Scientist: The target is a BlaI/MecI/CopY family transcriptional regulator from Dubosiella, possibly just one domain: MKILTGREFEVMKVIWDANKSLSAGEIQNKLPDLSIYSVQQVLRKLLKDGFVYIEKSKIQVKALTRFFAPVIKESDYVHSFISPQSSFEIASWLIQETQDKEAIQRIEKLIREKKKEWESLDE

The starting nanobody, numbered sequentially along its chain: QVQLQESGGGLVQAGGSLRLSCAASGNTSSIFTEGWYRQAPGKEREFVAGIIWGTITKYADSVKGRFTISRDNAKNTVYLQMNSLKPEDTAVYYCAVSSNLAAIVTGEWDYWGQGTQVTVSS

Predicted starting complex, target first:
């Protein structure tokens, strides 16, 4: 199990929040307190550990530009460290606080599917 | 250096079950990702299932709902529970491990087992 450092988490958060793979330059644009060199060093560590992979490469401005995507989701990372009790509390808080009716419908579907699974095992 | 030993293969009738085991020995402290692959005669090796940190799982579409990957941290052993077996599941099954989480996406693994034969008769 590998825990992200503060800088590693900042870079991963930018990547997780994106809907697409990102270059080091695009990541640095979201983290103006870091130099491009620092971002590249963090990315090298994240590649070595396997938190990111190079999804694609393109030639831009006479150089090969690599685009990074996450290997695991943010929810996967968080879930690997928290207890079942904490997971329940977070889910309960989400249900109680959300105004997103589609999210509630998705959760309801998951509950129904789980209940069907349990009923088949009881038989 | 890490050594992997698969076991649990054999002959089973269609609809039956088998549990494959892959025991890891040696310097395993940095191994965080484990997977199962299979290779049928005349075909390329294909991904079956993978697990990261003993919790995050991924399955090939052809085995979802039938196969379950799990890990016993105390034994340094990863399992593949195979239920509802079909003749097309017949293959040599290989385990693989890596210190890099991306192995499950890239297919680049540090160590491979020798394989165990699974034969499903109709």
């Amino acid at each position: 199990m590998k825990i992200l450092t503060g800088r590693e988490f900042e870079v991963m958060k930018v990547i997780w929040d994106a809907n697409k793979s990102l270059s080091a330059g695009e990541i640095q644009n979201k983290l103006p307190d870091l130099s491009i060199y620092s971002v590249q060093q963090v990315l090298r560590k994240l590649l070595k550990d396997g938190f990111v992979y190079i999804e694609k490469s393109k030639i831009q401005v006479k150089a090969l530009t690599r685009f990074f995507a996450p290997v695991i989701k943010e929810s996967d990372y968080v879930h690997s460290f928290i207890s079942p009790q904490s997971s329940f509390e977070i889910a309960s808080w989400l249900i109680q606080e959300t105004q997103d009716k589609e999210a509630i419908q998705r959760i309801e579907k998951l509950i129904r599917e789980k209940k069907k699974e349990w009923e088949s095992l009881d038989e | 250096q890490v050594q992997l030993q698969e076991s649990g293969g054999g002959l089973v009738q269609a609809g039956g079950s088998l549990r494959l085991s892959c025991a890891a020995s040696g310097n395993t402290s940095s191994i965080f990702t484990e997977g199962w692959y299979r290779q049928a005669p005349g075909k390329e090796r294909e991904f079956v299932a993978g697990i990261i940190w003993g919790t995050i799982t991924k399955y090939a579409d052809s085995v979802k709902g039938r196969f379950t990957i799990s890990r016993d941290n105390a034994k340094n052993t990863v399992y593949l529970q195979m239920n509802s077996l079909k003749p097309e599941d017949t293959a040599v099954y290989y385990c693989a491990v890596s210190s890099n989480l991306a192995a499950i996406v890239t297919g680049e693994w540090d160590y491979w087992g020798q394989g165990t034969q699974v034969t499903v008769s109709s």

Colleague: All structures and effects on binding here are model predictions, with no assay behind them.

Scientist: How does the nanobody fare with Leu101Met + Val105Phe in CDR3?

Colleague: Better, by prediction, so it becomes the current lead. Met101 gives up leucine's backbone hydrogen bond to target Asp49, but keeps the packing on Gly50 and Phe51 and adds Met1. Phe105 extends valine's contact with target Tyr53 to Val71. Broader hydrophobic coverage may outweigh the losses, which include binder Trp53's contacts with target Lys2, Phe51 and Ile72. Neither substitution can take sole credit.

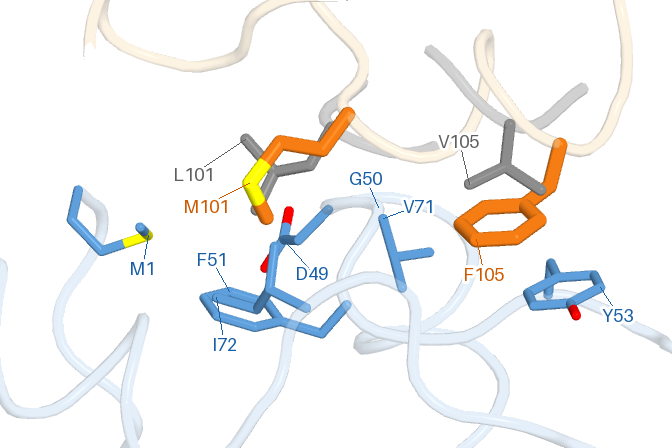
Leu101Met + Val105Phe near target Met1, Phe51, Tyr53 and Val71, with old side chains gray, new ones orange and target residues blue. Here and below, any dashes link polar atoms that lie close in one sampled model; the text goes by what most predictions agree on, which may be fewer bonds.

Scientist: What does Ile52Val do in CDR2?

Colleague: It likely impairs binding severely, and no credible complex emerges. Ile52 only grazes target Val71 and Ile72, so those contacts hardly explain the cost of removing one carbon.

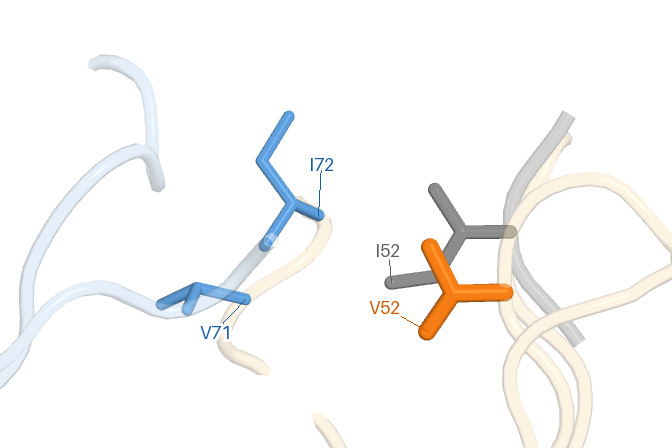
Ile52Val beside target Val71 and Ile72.

Scientist: Does Met101Phe + Phe105Tyr gain or lose affinity?

Colleague: It is likely to lose a great deal, and its placement becomes uncertain. A rigid ring may fit poorly where flexible methionine lies against target Met1, Gly50 and Phe51, or tyrosine's hydroxyl may not suit the patch at Tyr53 and Val71.

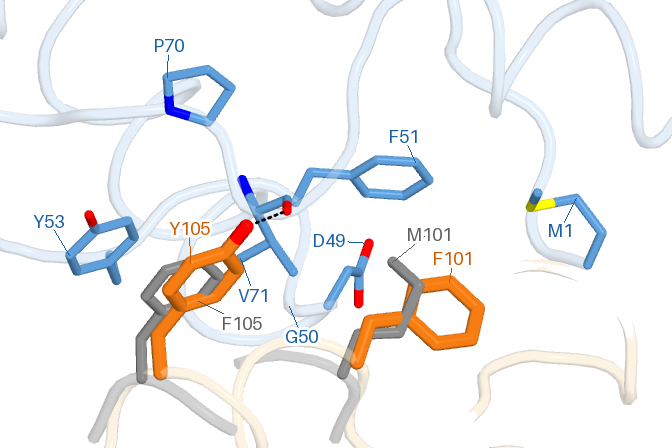
Met101Phe + Phe105Tyr near target Met1, Gly50, Phe51, Tyr53 and Val71.

Scientist: And Ile52Glu + Phe105Ile?

Colleague: Far worse in the prediction, with no reliable binding position. It introduces a charge near target Val71 and Ile72 and removes the ring lying against Tyr53 and Val71. Either could hurt.

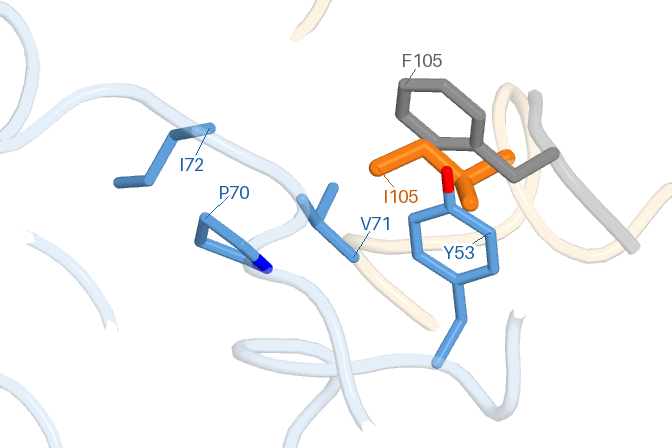
Phe105Ile, overlaid on the earlier design's pose, near target Tyr53 and Val71.

Scientist: How about Trp53Ile in CDR2?

Colleague: That likely impairs binding. Tryptophan rests against target Met1, whereas isoleucine only brushes Met1 and Ser80, and binder Ile56 loses contact with target Ile72. A broad ring probably covers the methionine better than a short, branched chain.

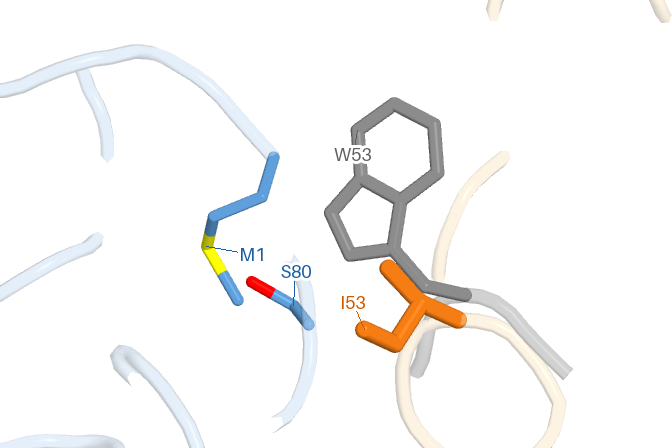
Trp53Ile near target Met1 and Ser80.

Scientist: What happens with Ile52Glu alone?

Colleague: Predicted affinity falls sharply, and the model cannot settle on a complex. So this substitution is damaging even with Phe105 intact. A carboxylate may be unwelcome beside hydrophobic target Val71 and Ile72, but since valine also fares badly, isoleucine's exact shape may matter.

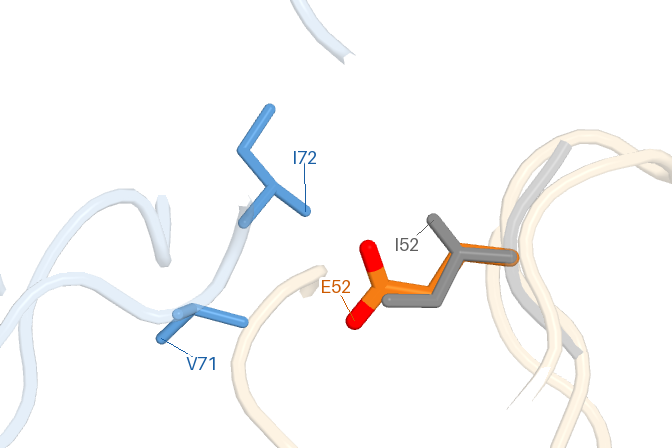
Ile52Glu, overlaid on the earlier design's pose, beside target Val71 and Ile72.

Scientist: Where does Ala102Asp + Phe105His stand?

Colleague: It is predicted to be far worse, with no dependable docking. Binder Ala102 lightly touches target Gly50, Val52, Tyr53 and Val71, perhaps leaving little room for a charged group. Histidine also makes the ring against Tyr53 and Val71 more polar. The two effects cannot be separated.

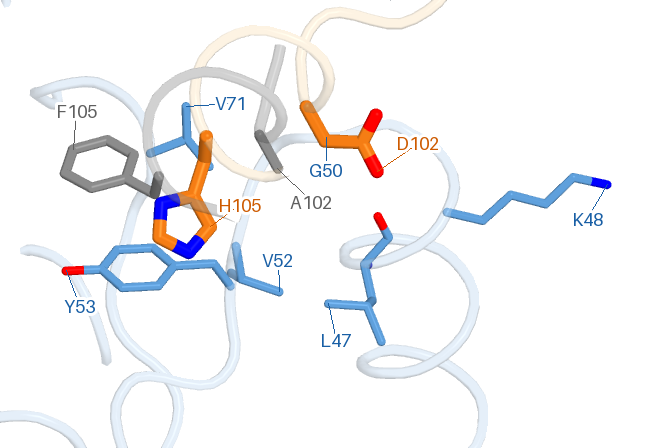
Ala102Asp + Phe105His near target Gly50, Val52, Tyr53 and Val71.

Scientist: What is the effect of Ile56Leu in CDR2?

Colleague: It likely impairs binding greatly, leaving the arrangement of the two proteins unclear. Ile56 sits against target Ile72 and Asp76. Leucine is just as large and similarly hydrophobic, so branching may matter in this background, though the contacts don't show how.

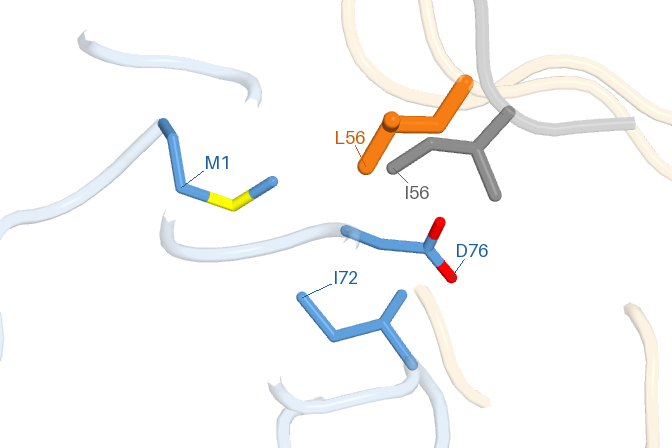
Ile56Leu near target Met1, Ile72 and Asp76.

Scientist: And affinity with Ile52Trp + Trp53Ile + Phe105Trp?

Colleague: A large loss is expected, with no trustworthy complex. Bulkier rings replace Ile52, near target Ile72, and Phe105, against target Tyr53 and Val71, so crowding is possible. The variant also removes the ring on target Met1, a change already unfavorable alone.

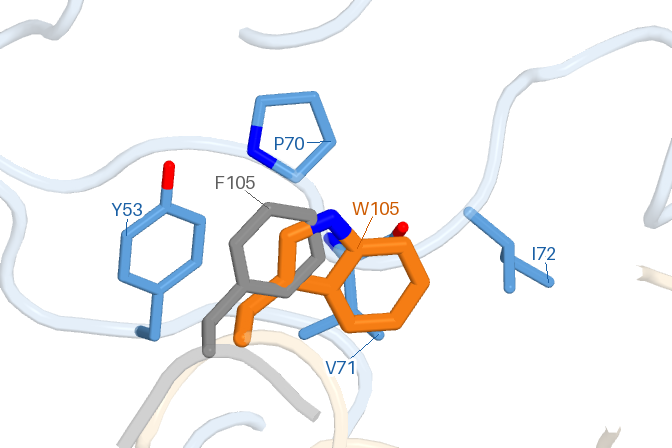
Phe105Trp, overlaid on the earlier design's pose, near target Tyr53 and Val71.

Scientist: How does Lys58Tyr in CDR2 compare?

Colleague: It is predicted to be better and becomes the current lead. Lysine just skims target Val71, while tyrosine forms a hydrogen bond to its backbone. The rigid ring probably holds the hydroxyl in place, apparently making up for binder Ile56 slipping off target Ile72.

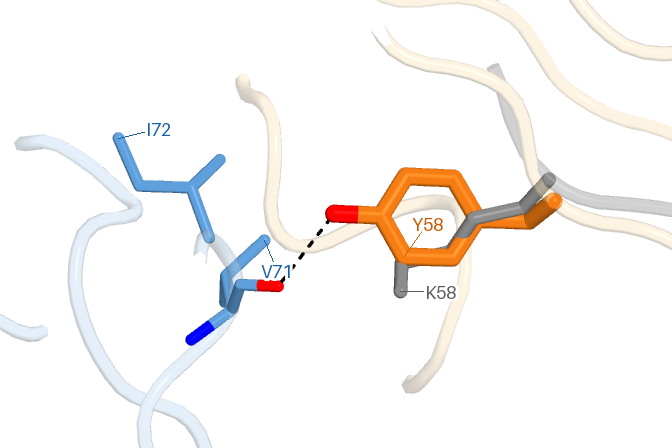
Lys58Tyr beside target Val71 and Ile72.

Scientist: What about Phe32Asn + Trp53Phe + Ile104Val, one in each CDR?

Colleague: Together they likely improve binding, and all three carry forward in the current lead. Binder position 32 makes no lasting contact before or after. Phe53 keeps a ring on target Met1, Val104 lightly touches target Val71 where isoleucine had no stable contact, and binder Ile56 regains target Ile72. The loops may sit more snugly, but no single substitution is isolated.

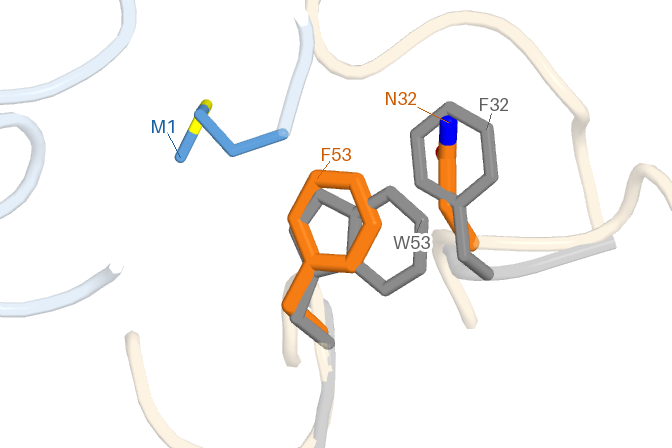
Phe32Asn + Trp53Phe, shown with target Met1.

Scientist: Which way does Tyr58Val move affinity?

Colleague: Likely down. Valine is short and has no hydroxyl, so the hydrogen bond to the backbone of target Val71 disappears, and no persistent contact replaces it. That supports a role for tyrosine's reach and polar tip.

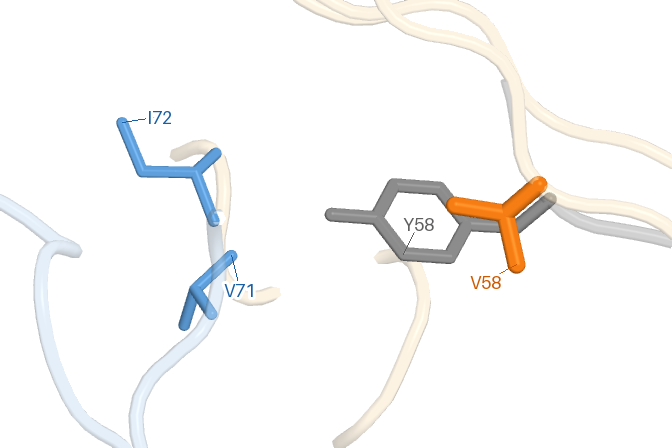
Tyr58Val near target Val71 and Ile72.

Scientist: And Ile52Lys + Tyr58Phe + Asn100Thr?

Colleague: Predicted to be far worse, without a convincing bound arrangement. Lysine puts a charge near target Val71 and Ile72, and phenylalanine lacks the hydroxyl for bonding to Val71. In CDR3, threonine may not reproduce Asn100's hydrogen bond to the backbone of target Lys48. Any of these could contribute.

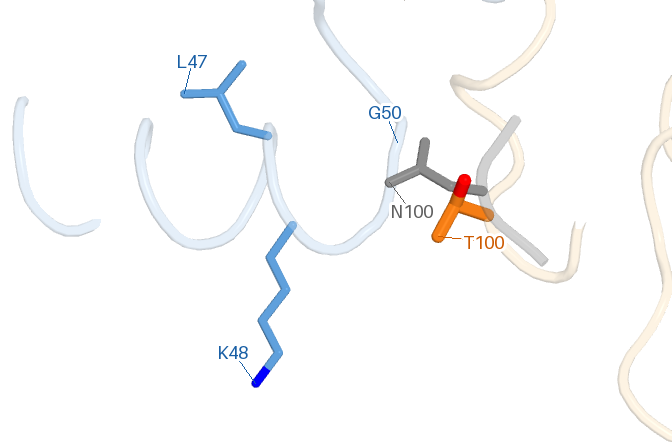
Asn100Thr, overlaid on the earlier design's pose, near target Leu47, Lys48 and Gly50.

Scientist: What does Ile56Val + Phe105Gly do?

Colleague: It likely impairs binding heavily, and the nanobody cannot be placed with confidence. Valine offers less surface to target Ile72 and Asp76, and glycine leaves no side chain for Tyr53 and Val71. Thinning both patches at once is a plausible cause.

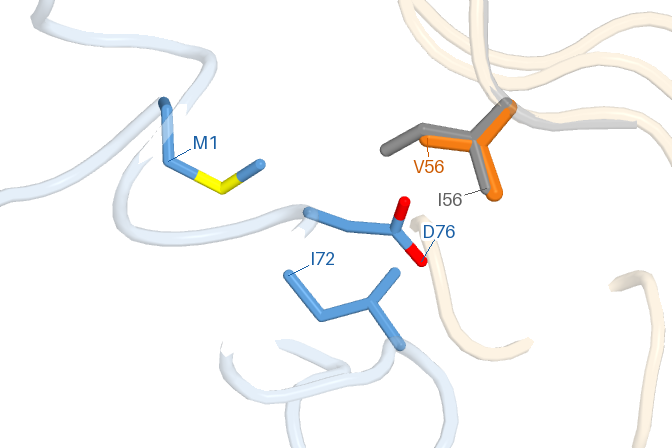
Ile56Val, overlaid on the earlier design's pose, near target Ile72 and Asp76.

Scientist: How does affinity respond to Tyr58Lys + Met101Leu + Phe105Val?

Colleague: It is expected to drop steeply. All three restore starting residues. Lys58 trades the hydrogen bond to target Val71 for a glancing contact, and Val105 keeps target Tyr53 but loses Val71. Leu101 recovers the backbone hydrogen bond to target Asp49 and keeps Gly50 and Phe51, but loses Met1 and Ile72. That recovered bond apparently cannot offset the rest.

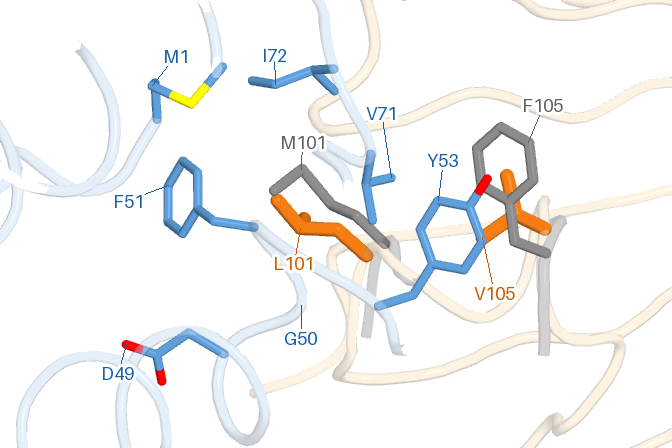
Met101Leu + Phe105Val near target Met1, Asp49, Phe51, Tyr53, Val71 and Ile72.

Scientist: What is the verdict on Val104Ile + Phe105Val?

Colleague: Worse, as modelled. Both positions lose touch with target Val71, though Val105 still meets target Tyr53. Binder Tyr58 also loses its hydrogen bond to Val71, and binder Ile56 its contact with target Ile72, suggesting that this part of CDR3 influences how CDR2 sits.

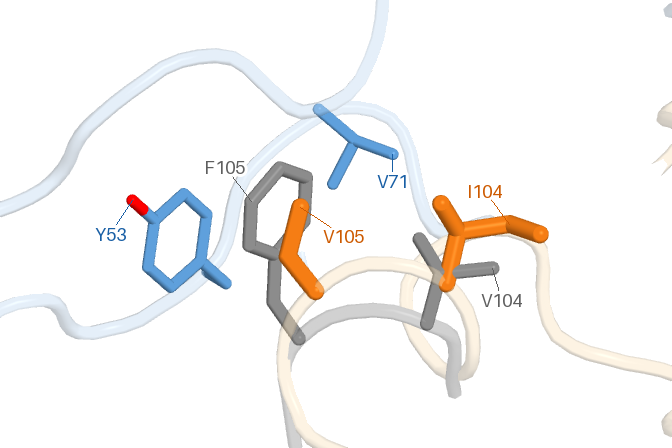
Val104Ile + Phe105Val beside target Tyr53 and Val71.

Scientist: And Ile56Leu + Phe105Trp?

Colleague: It likely impairs binding. Leu56 keeps the contacts with target Ile72 and Asp76 here, so leucine's earlier disruption depends on context. Trp105 still covers target Tyr53 and Val71 and adds a hydrogen bond to Val71's backbone, while binder Thr106 gains contact with Tyr53. But binder Tyr58 loses its own bond to Val71, perhaps displaced by the larger ring.

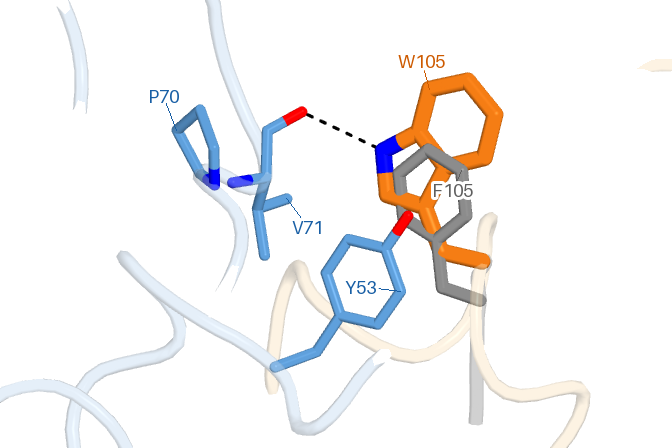
Phe105Trp near target Tyr53, Pro70 and Val71.

Scientist: Which design is best overall?

Colleague: The one carrying Phe32Asn + Trp53Phe + Lys58Tyr + Leu101Met + Ile104Val + Val105Phe. It is predicted to bind far better than the starting nanobody, with a confidently modelled interface: QVQLQESGGGLVQAGGSLRLSCAASGNTSSINTEGWYRQAPGKEREFVAGIIFGTITYYADSVKGRFTISRDNAKNTVYLQMNSLKPEDTAVYYCAVSSNMAAVFTGEWDYWGQGTQVTVSS

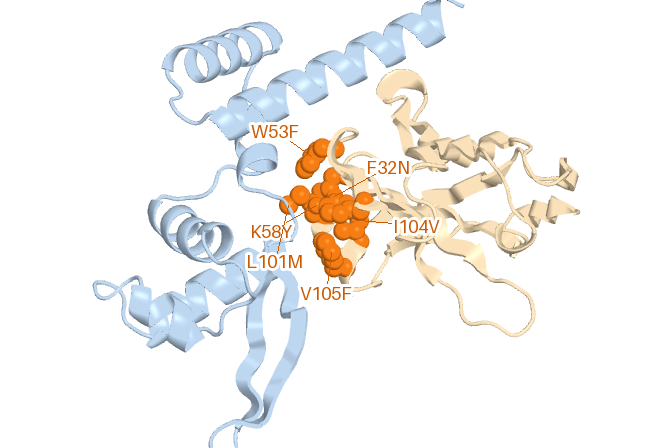
The final complex, with the target pale blue, the binder pale orange and side chains that differ from the start as orange spheres.

Scientist: What does this target want from a binder?

Colleague: The predictions favor close hydrophobic packing, supported by hydrogen bonds to the target's backbone. In CDR3, that means a flexible methionine at 101 across target Met1, Gly50, Phe51 and Ile72, and phenylalanine at 105 on target Tyr53 and Val71. In CDR2, they favor an aromatic ring at 53 over target Met1 and isoleucine at 56 against target Ile72 and Asp76. Binder Tyr58 and Asn100 supply the hydrogen bonds, to target Val71 and Lys48 respectively.

They argue against replacing binder Ile52, despite its faint contacts, and against losing the ring at 53 or the tyrosine at 58. Variants with a charge at 102, or a smaller, larger or more polar residue at 105, also fare worse, though those changes always come with other substitutions.